Nanobody design against a DUF2642 domain-containing protein from Bacillales

The starting design was a 114-residue nanobody, modelled with CDR2 running along a strand of the target and its framework and CDR3 against a neighbouring helix. All structures and binding effects described here were computed, not measured.

Target sequence: MSHIEWTLSDPFVYQGLLELEGEMIGIQTTRGTLRGKLESVQPDHIMVEMGGRLFSVRVAQIIWFYRDEDDKKHHE

Starting nanobody: QVQLVESGGGLVQVGGSLRLSCVVSGSVDSIKSMGWYRQAPGKRREMVADITANGYLVYAGSVKGRFTISRDNAKKTSYLQMNNVKPEDTGVYYCRLLTRNKYWGQGTQVTVSS

Computed backbone of the complex, before any changes:
């Protein structure tokens, strides 16, 4: 019925997060650092899986983010 | 094999209108995002408009109120209606489809002349 529309003053943040969907990322928020799998990207929030839990992170609280590549070594 | 083919680009005068189309061929998995990006010389590619998986419409502030994204699922086609175009809208426009994979069209040139 209604169209839900978003206008992004910083489309590069949304664009950059979309590029990383499905990957492990690191995120600096205003309250601390997160590392996890980026499960979904919405204009106002992202979902990050960490330790079996799914966290909703407000895009407005992200200061920077990056692709977090795993360690080269696996000792199992 | 999934392919994206853009059409509708060309020369348009300031204040004019242009409609871009992007046809998706092949079988696609669940769509996470389908949108339009643009790139001007010397600048990075930027999102112009996007349709999320749940159907929300997302616009860059620079095109709000002037551009409209839509999609025809039966034709597997995305449209970008560009109205009241400005010189800043000049660039190569790319259709983008995000599933478990990322797909880009080859781009269509839009040139806004005064």
């Amino acid at each position: 019925m209604s169209h839900i529309e978003w206008t992004l003053s910083d489309p590069f943040v949304y664009q950059g997060l979309l590029e990383l969907e499905g990957e492990m990322i690191g995120i600096q928020t205003t309250r601390g650092t997160l590392r996890g799998k980026l499960e979904s990207v919405q204009p106002d929030h992202i979902m990050v899986e960490m330790g079996g839990r799914l966290f909703s992170v407000r895009v407005a609280q992200i200061i920077w983010f990056y692709r977090d590549e795993d360690d080269k070594k696996h000792h199992e | 094999q999934v392919q994206l083919v853009e059409s509708g680009g060309g020369l348009v005068q300031v204040g004019g209108s242009l409609r871009l189309s992007c046809v998706v061929s092949g079988s696609v998995d669940s769509i996470k995002s389908m949108g339009w990006y643009r790139q001007a010389p010397g600048k990075r590619r930027e999102m112009v408009a996007d349709i999320t998986a749940n159907g929300y419409l997302v616009y860059a502030g620079s095109v709000k109120g002037r551009f409209t994204i839509s999609r025809d699922n039966a034709k597997k086609t995305s449209y970008l209606q560009m109205n009241n175009v400005k010189p800043e809208d000049t660039g190569v426009y790319y259709c983008r489809l995000l599933t478990r994979n990322k797909y880009w069209g080859q781009g269509t040139q839009v040139t806004v002349s005064s």

Residues are numbered sequentially along each chain, without an antibody numbering scheme. In CDR2, Leu57 and Tyr59 made backbone hydrogen bonds with the target's Ile4, Trp6 and Leu8, while Asp50 and Val58 touched its Tyr14. Framework residues covered the target's Phe12 and Gln15, and Arg96 and Lys102 of CDR3 formed salt bridges with its Glu19. Each candidate carried substitutions in the nanobody and was compared with the parent sequence, the best design up to that point.

1. Binding was evaluated for Asp50 to Phe with Tyr59 to Leu, which together hurt predicted binding badly. In the parent, Asp50 had hydrogen-bonded to the target's Tyr14, and Tyr59 had rested on its Glu5. The candidate had no reliable pose. Phenylalanine cannot replace that hydrogen bond, but either CDR2 change could have been responsible.

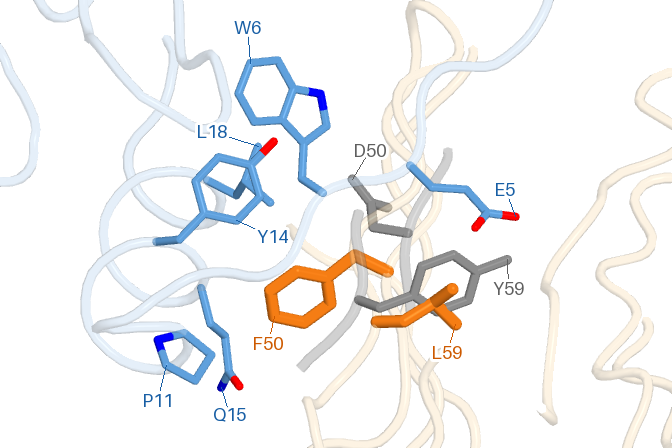
Asp50 to Phe and Tyr59 to Leu, with old side chains in gray, new ones in orange and target residues, including Glu5, Trp6 and Tyr14, in blue. These views use one predicted model apiece and draw its polar contacts as dashes; the description keeps to bonds found in a majority of the models.

2. Tyr59 to Phe was computed against the parent sequence, and the outcome was negative for binding. Phe59 still lay on the target's Glu5 and kept the backbone bonds to its Trp6 and Leu8. The missing hydroxyl apparently mattered, although the contacts did not show why.

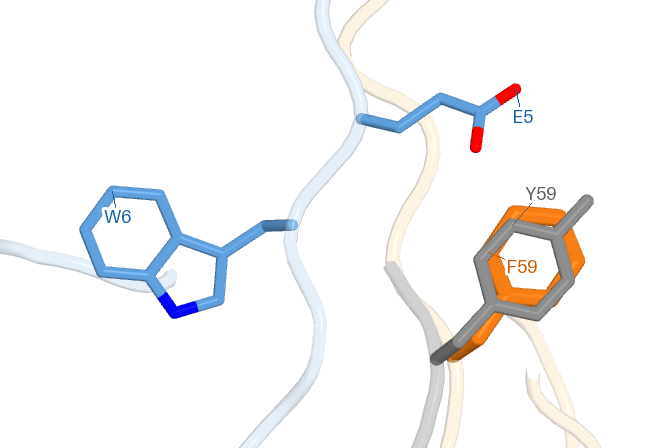
Tyr59 to Phe beside the target's Glu5 and Trp6.

3. Asn54 to Gln with Tyr56 to Phe was predicted to weaken binding. In CDR2, Asn54 had only grazed the target's Gln42, while Tyr56 had lain against its Ile4 and Trp6. No dependable pose emerged, and the effects of a longer amide and a lost hydroxyl could not be separated.

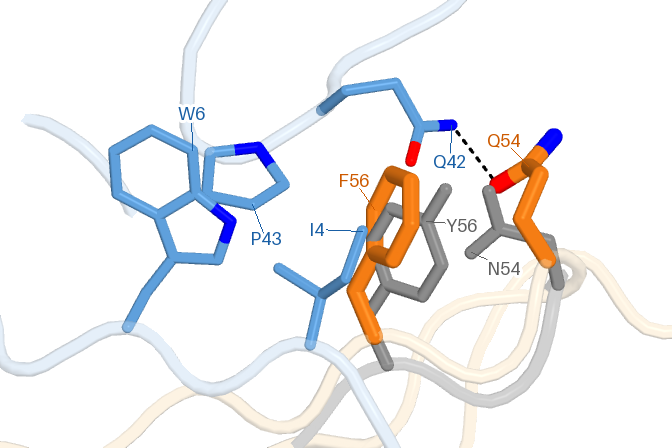
Asn54 to Gln and Tyr56 to Phe near the target's Ile4, Trp6, Gln42 and Pro43.

4. Evaluation of Lys32 to Leu with Val58 to Asn indicated that the pair greatly hurt predicted binding. Lys32 of CDR1 had scarcely reached the target's Glu21, whereas Val58 had nestled among its Leu8, Tyr14 and Pro43. The candidate's placement was uncertain. A polar amide in that hydrophobic patch was a plausible cause, though it was not tested alone.

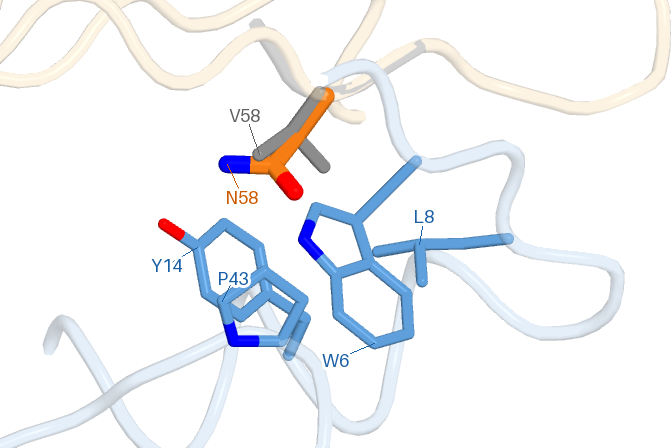
Val58 to Asn, laid onto the parent's pose, among the target's Trp6, Leu8, Tyr14 and Pro43.

5. Compared with the parent sequence, Val58 to Ala gave a negative computed outcome for binding. The model no longer placed the nanobody with confidence. Alanine is nonpolar but smaller, suggesting that the patch formed by the target's Leu8, Tyr14 and Pro43 needed valine's bulk to fill it.

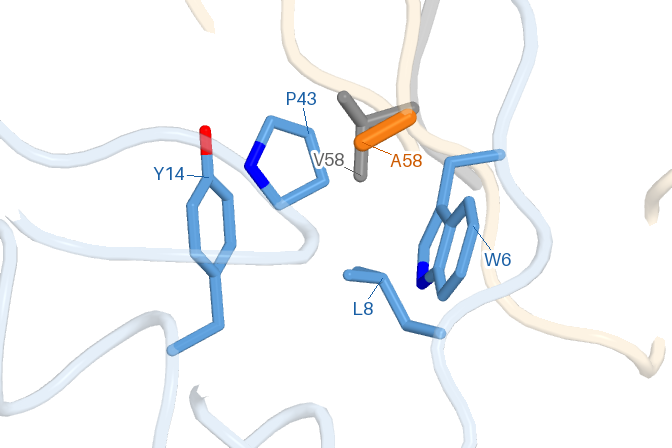
Val58 to Ala among the target's Trp6, Leu8, Tyr14 and Pro43.

6. Lys32 to His with Tyr59 to Trp sharply weakened modelled binding. These substitutions replaced a marginal contact with the target's Glu21 and enlarged the ring over its Glu5. With no trustworthy pose, the loss could not be traced to either.

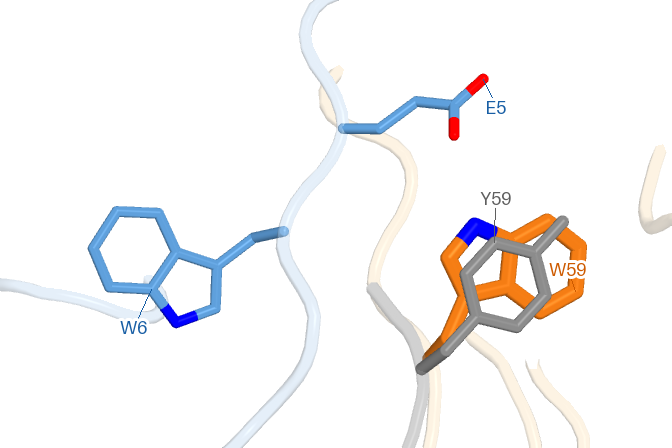
Tyr59 to Trp beside the target's Glu5 and Trp6.

7. Binding was evaluated for Asp50 to Arg with Tyr59 to Arg, which hurt it in the prediction. Arginine might have complemented the target's Glu5, but no convincing pose supported such a pairing. The candidate had given up both the tyrosine ring and the carboxylate that bonded to the target's Tyr14.

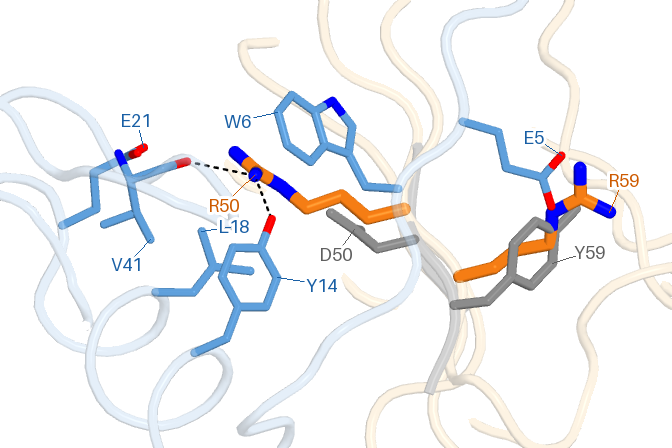
Asp50 to Arg and Tyr59 to Arg near the target's Glu5, Trp6, Tyr14 and Glu21.

8. Ser30 to Asp, Tyr56 to Lys and Leu57 to Tyr were computed together, with a positive outcome for binding. Lys56 left the target's Ile4, stayed on Trp6, reached Pro43 and formed a salt bridge with Asp44. Tyr57 kept leucine's backbone bonds and lay on the target's His3 and Glu5, perhaps covering them better with its ring. Position 30 in CDR1 had no stable contact before or after, and the nanobody's Asn54 gained a hydrogen bond to the target's Gln42. No single substitution could be credited, and all three entered the parent sequence.

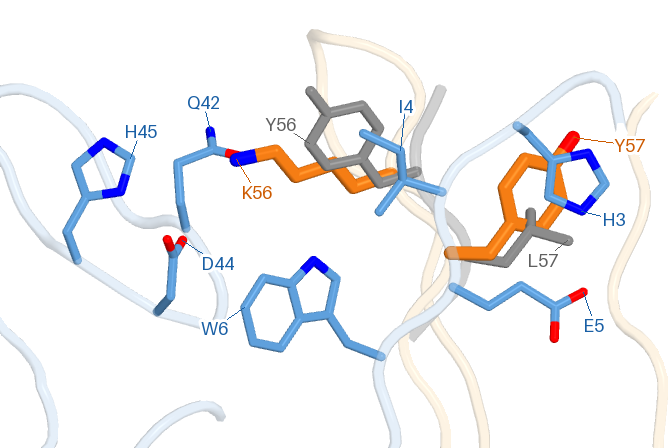
Tyr56 to Lys and Leu57 to Tyr near the target's His3, Glu5, Trp6 and Asp44.

9. Asn54 to Ser, Lys56 to Thr and Leu98 to Trp together weakened predicted binding. Ser54 kept the hydrogen bond to the target's Gln42, and Trp98 in CDR3 touched its Glu19 as well as Leu18. Thr56 touched the target's Ile4 and Pro43 but lost Trp6 and the Asp44 salt bridge, so its short reach may have contributed. The nanobody's Lys32 also lost contact with the target's Glu21.

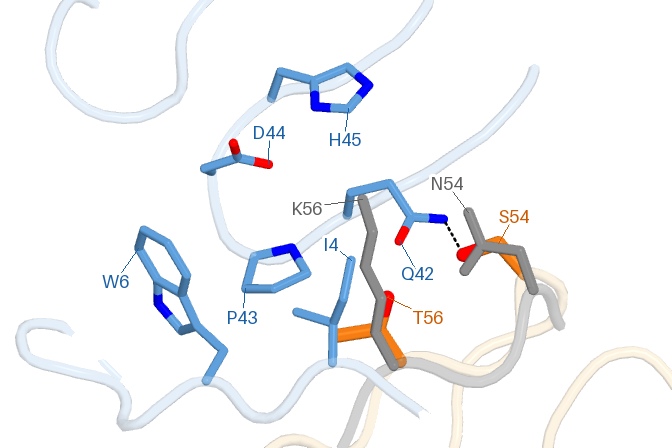
Asn54 to Ser and Lys56 to Thr near the target's Ile4, Trp6, Gln42, Pro43 and Asp44.

10. When Asp50 to Glu, Tyr59 to Arg and Leu98 to Ile were evaluated, predicted binding suffered severely. The original residues had contacted the target's Tyr14, Glu5 and Leu18, respectively, and the candidate had no credible pose. Keeping a negative charge at position 50 was not enough in this combination.

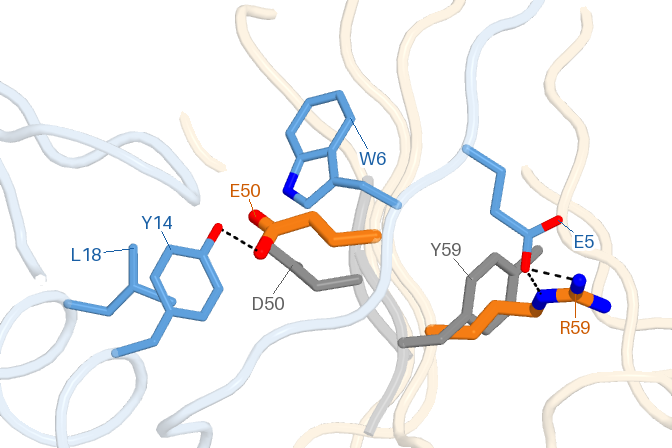
Asp50 to Glu and Tyr59 to Arg near the target's Glu5, Trp6, Tyr14 and Leu18.

11. Against the parent sequence, the computed outcome of Lys32 to Gln, Tyr59 to Leu and Arg96 to Asp was strongly negative for binding. The pose was again unresolved. Arg96 had formed a salt bridge with the target's Glu19, which aspartate would be expected to repel. The changes facing the target's Glu21 and Glu5 may have added to the loss.

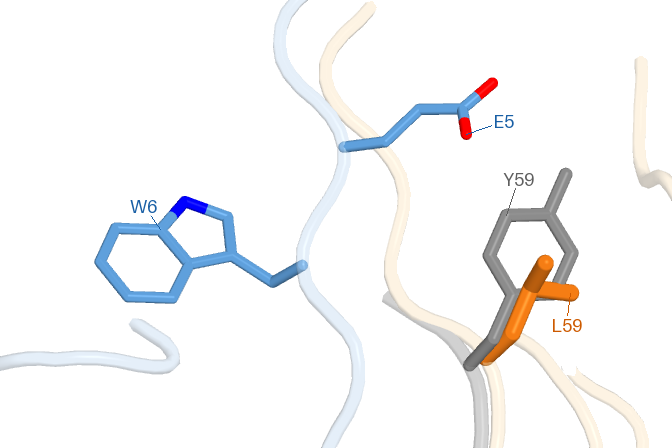
Tyr59 to Leu, laid onto the parent's pose, beside the target's Glu5 and Trp6.

12. Asp50 to Met, Lys56 to His and Tyr59 to Trp were predicted to weaken binding. Met50 lost hold of the target's Tyr14, and His56 traded its Trp6, Pro43 and Asp44 for packing and a hydrogen bond at Ile4. Trp59 kept the backbone pairing and hydrogen-bonded to the target's Glu5. Elsewhere, the nanobody's Lys102 gained a bond to the backbone of the target's Glu21, but its Lys32, Asn54 and Gly61 lost interactions. The new bonds apparently did not make up for the losses.

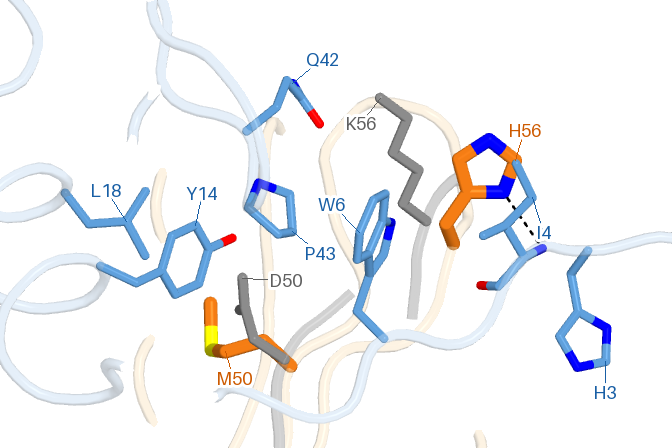
Asp50 to Met and Lys56 to His near the target's Ile4, Trp6, Tyr14 and Pro43.

13. Binding was evaluated for Lys56 to Tyr, which helped predicted binding. The restored tyrosine spanned the target's Ile4, Trp6, Gln42, Pro43 and Asp44, replacing the Asp44 salt bridge with a hydrogen bond. The nanobody's Gly55 gained a backbone bond to the target's Ile4, while Asn54 and Gly61 lost hydrogen bonds. A broad ring with a polar tip seemed to suit this site better than a charge, implying that the gain in candidate 8 had come from position 30 or 57. Tyr56 was carried forward.

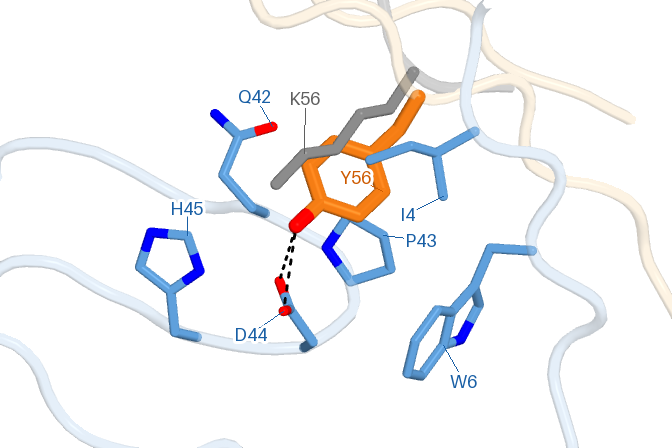
Lys56 to Tyr among the target's Ile4, Trp6, Gln42, Pro43 and Asp44.

14. Ser33 to Phe, Tyr56 to His and Tyr57 to Met were computed against the new parent, with a very negative outcome for binding. Ser33 of CDR1 had just brushed the target's Leu18, and the two tyrosines had covered its strand from His3 to Trp6. No reliable pose remained. Reduced coverage or crowding by phenylalanine could have been the cause.

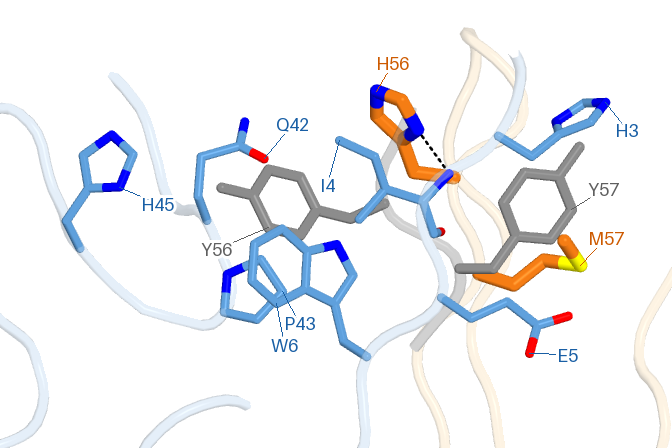
Tyr56 to His and Tyr57 to Met near the target's His3, Ile4, Glu5, Trp6 and Pro43.

15. Thr52 to Val greatly weakened modelled binding. Thr52 in CDR2 had touched and hydrogen-bonded to the target's Gln42, and the candidate could not be placed with any certainty. Valine has nearly the same shape, with a methyl in place of the hydroxyl, which pointed to the hydrogen bond as the important feature.

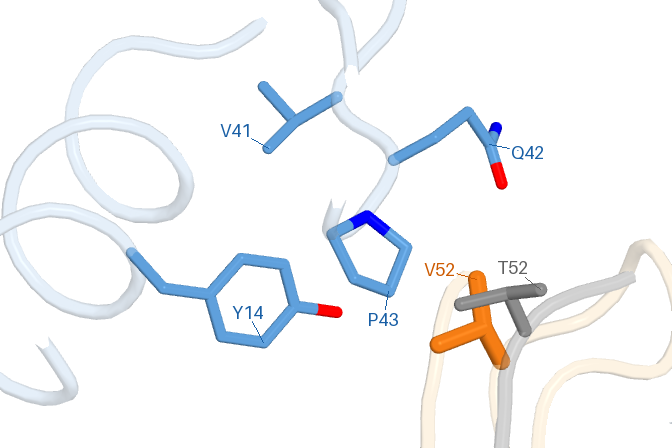
Thr52 to Val near the target's Tyr14, Val41, Gln42 and Pro43.

16. Evaluation of Tyr57 to Trp with Leu98 to Ile showed that the pair helped predicted binding. Trp57 kept the backbone bonds and lay on the target's His3 and Glu5, possibly offering them more surface. Ile98 touched the target's Leu18, a good nonpolar match, whereas Leu98 in this parent had rested on Glu21. The nanobody's Lys102 shifted its hydrogen bond from the backbone of the target's Glu19 to that of Glu21. Both substitutions were kept, their separate contributions unknown.

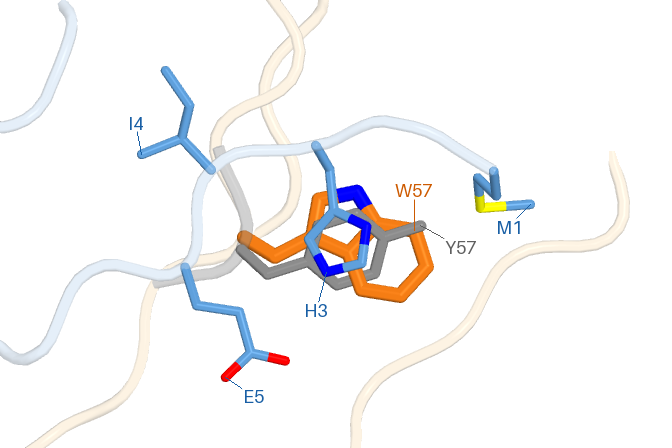
Tyr57 to Trp near the target's Met1, His3, Ile4 and Glu5.

Candidate 16 was the best design overall, with a confidently modelled interface and far better predicted binding than the start. It differed from the start by Ser30 to Asp, Leu57 to Trp and Leu98 to Ile.

Final nanobody: QVQLVESGGGLVQVGGSLRLSCVVSGSVDDIKSMGWYRQAPGKRREMVADITANGYWVYAGSVKGRFTISRDNAKKTSYLQMNNVKPEDTGVYYCRLITRNKYWGQGTQVTVSS

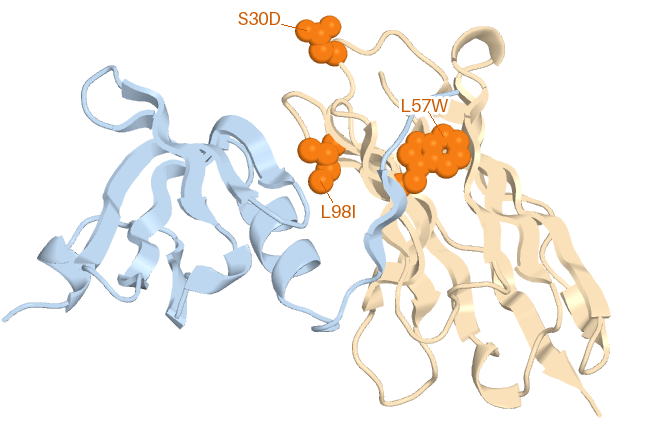
The final complex, with the target in pale blue, the nanobody in pale orange and side chains that differ from the start as orange spheres.

The predictions favored a binder that paired its CDR2 backbone with the target from Ile4 to Leu8. Single substitutions supported a hydroxyl at binder position 52 for the target's Gln42, tyrosine at 56 reaching from its Trp6 to Asp44, valine at 58 in the hydrophobic patch around its Tyr14, and tyrosine at 59. Combined substitutions gave weaker support to a large aromatic at 57 over the target's His3 and Glu5, aspartate at 50 for its Tyr14, and an aliphatic residue at 98 for its Leu18. The final model also set the binder's Lys32, Arg96 and Lys102 against the target's Glu21, Glu19 and Glu23, and kept the framework on its Phe12 and Gln15.

The predictions disfavored removing the hydroxyl at binder position 52 or 59 and shrinking Val58. Every candidate that replaced Asp50, made position 58 polar or reversed the charge at 96 also fared worse, though always with other substitutions present.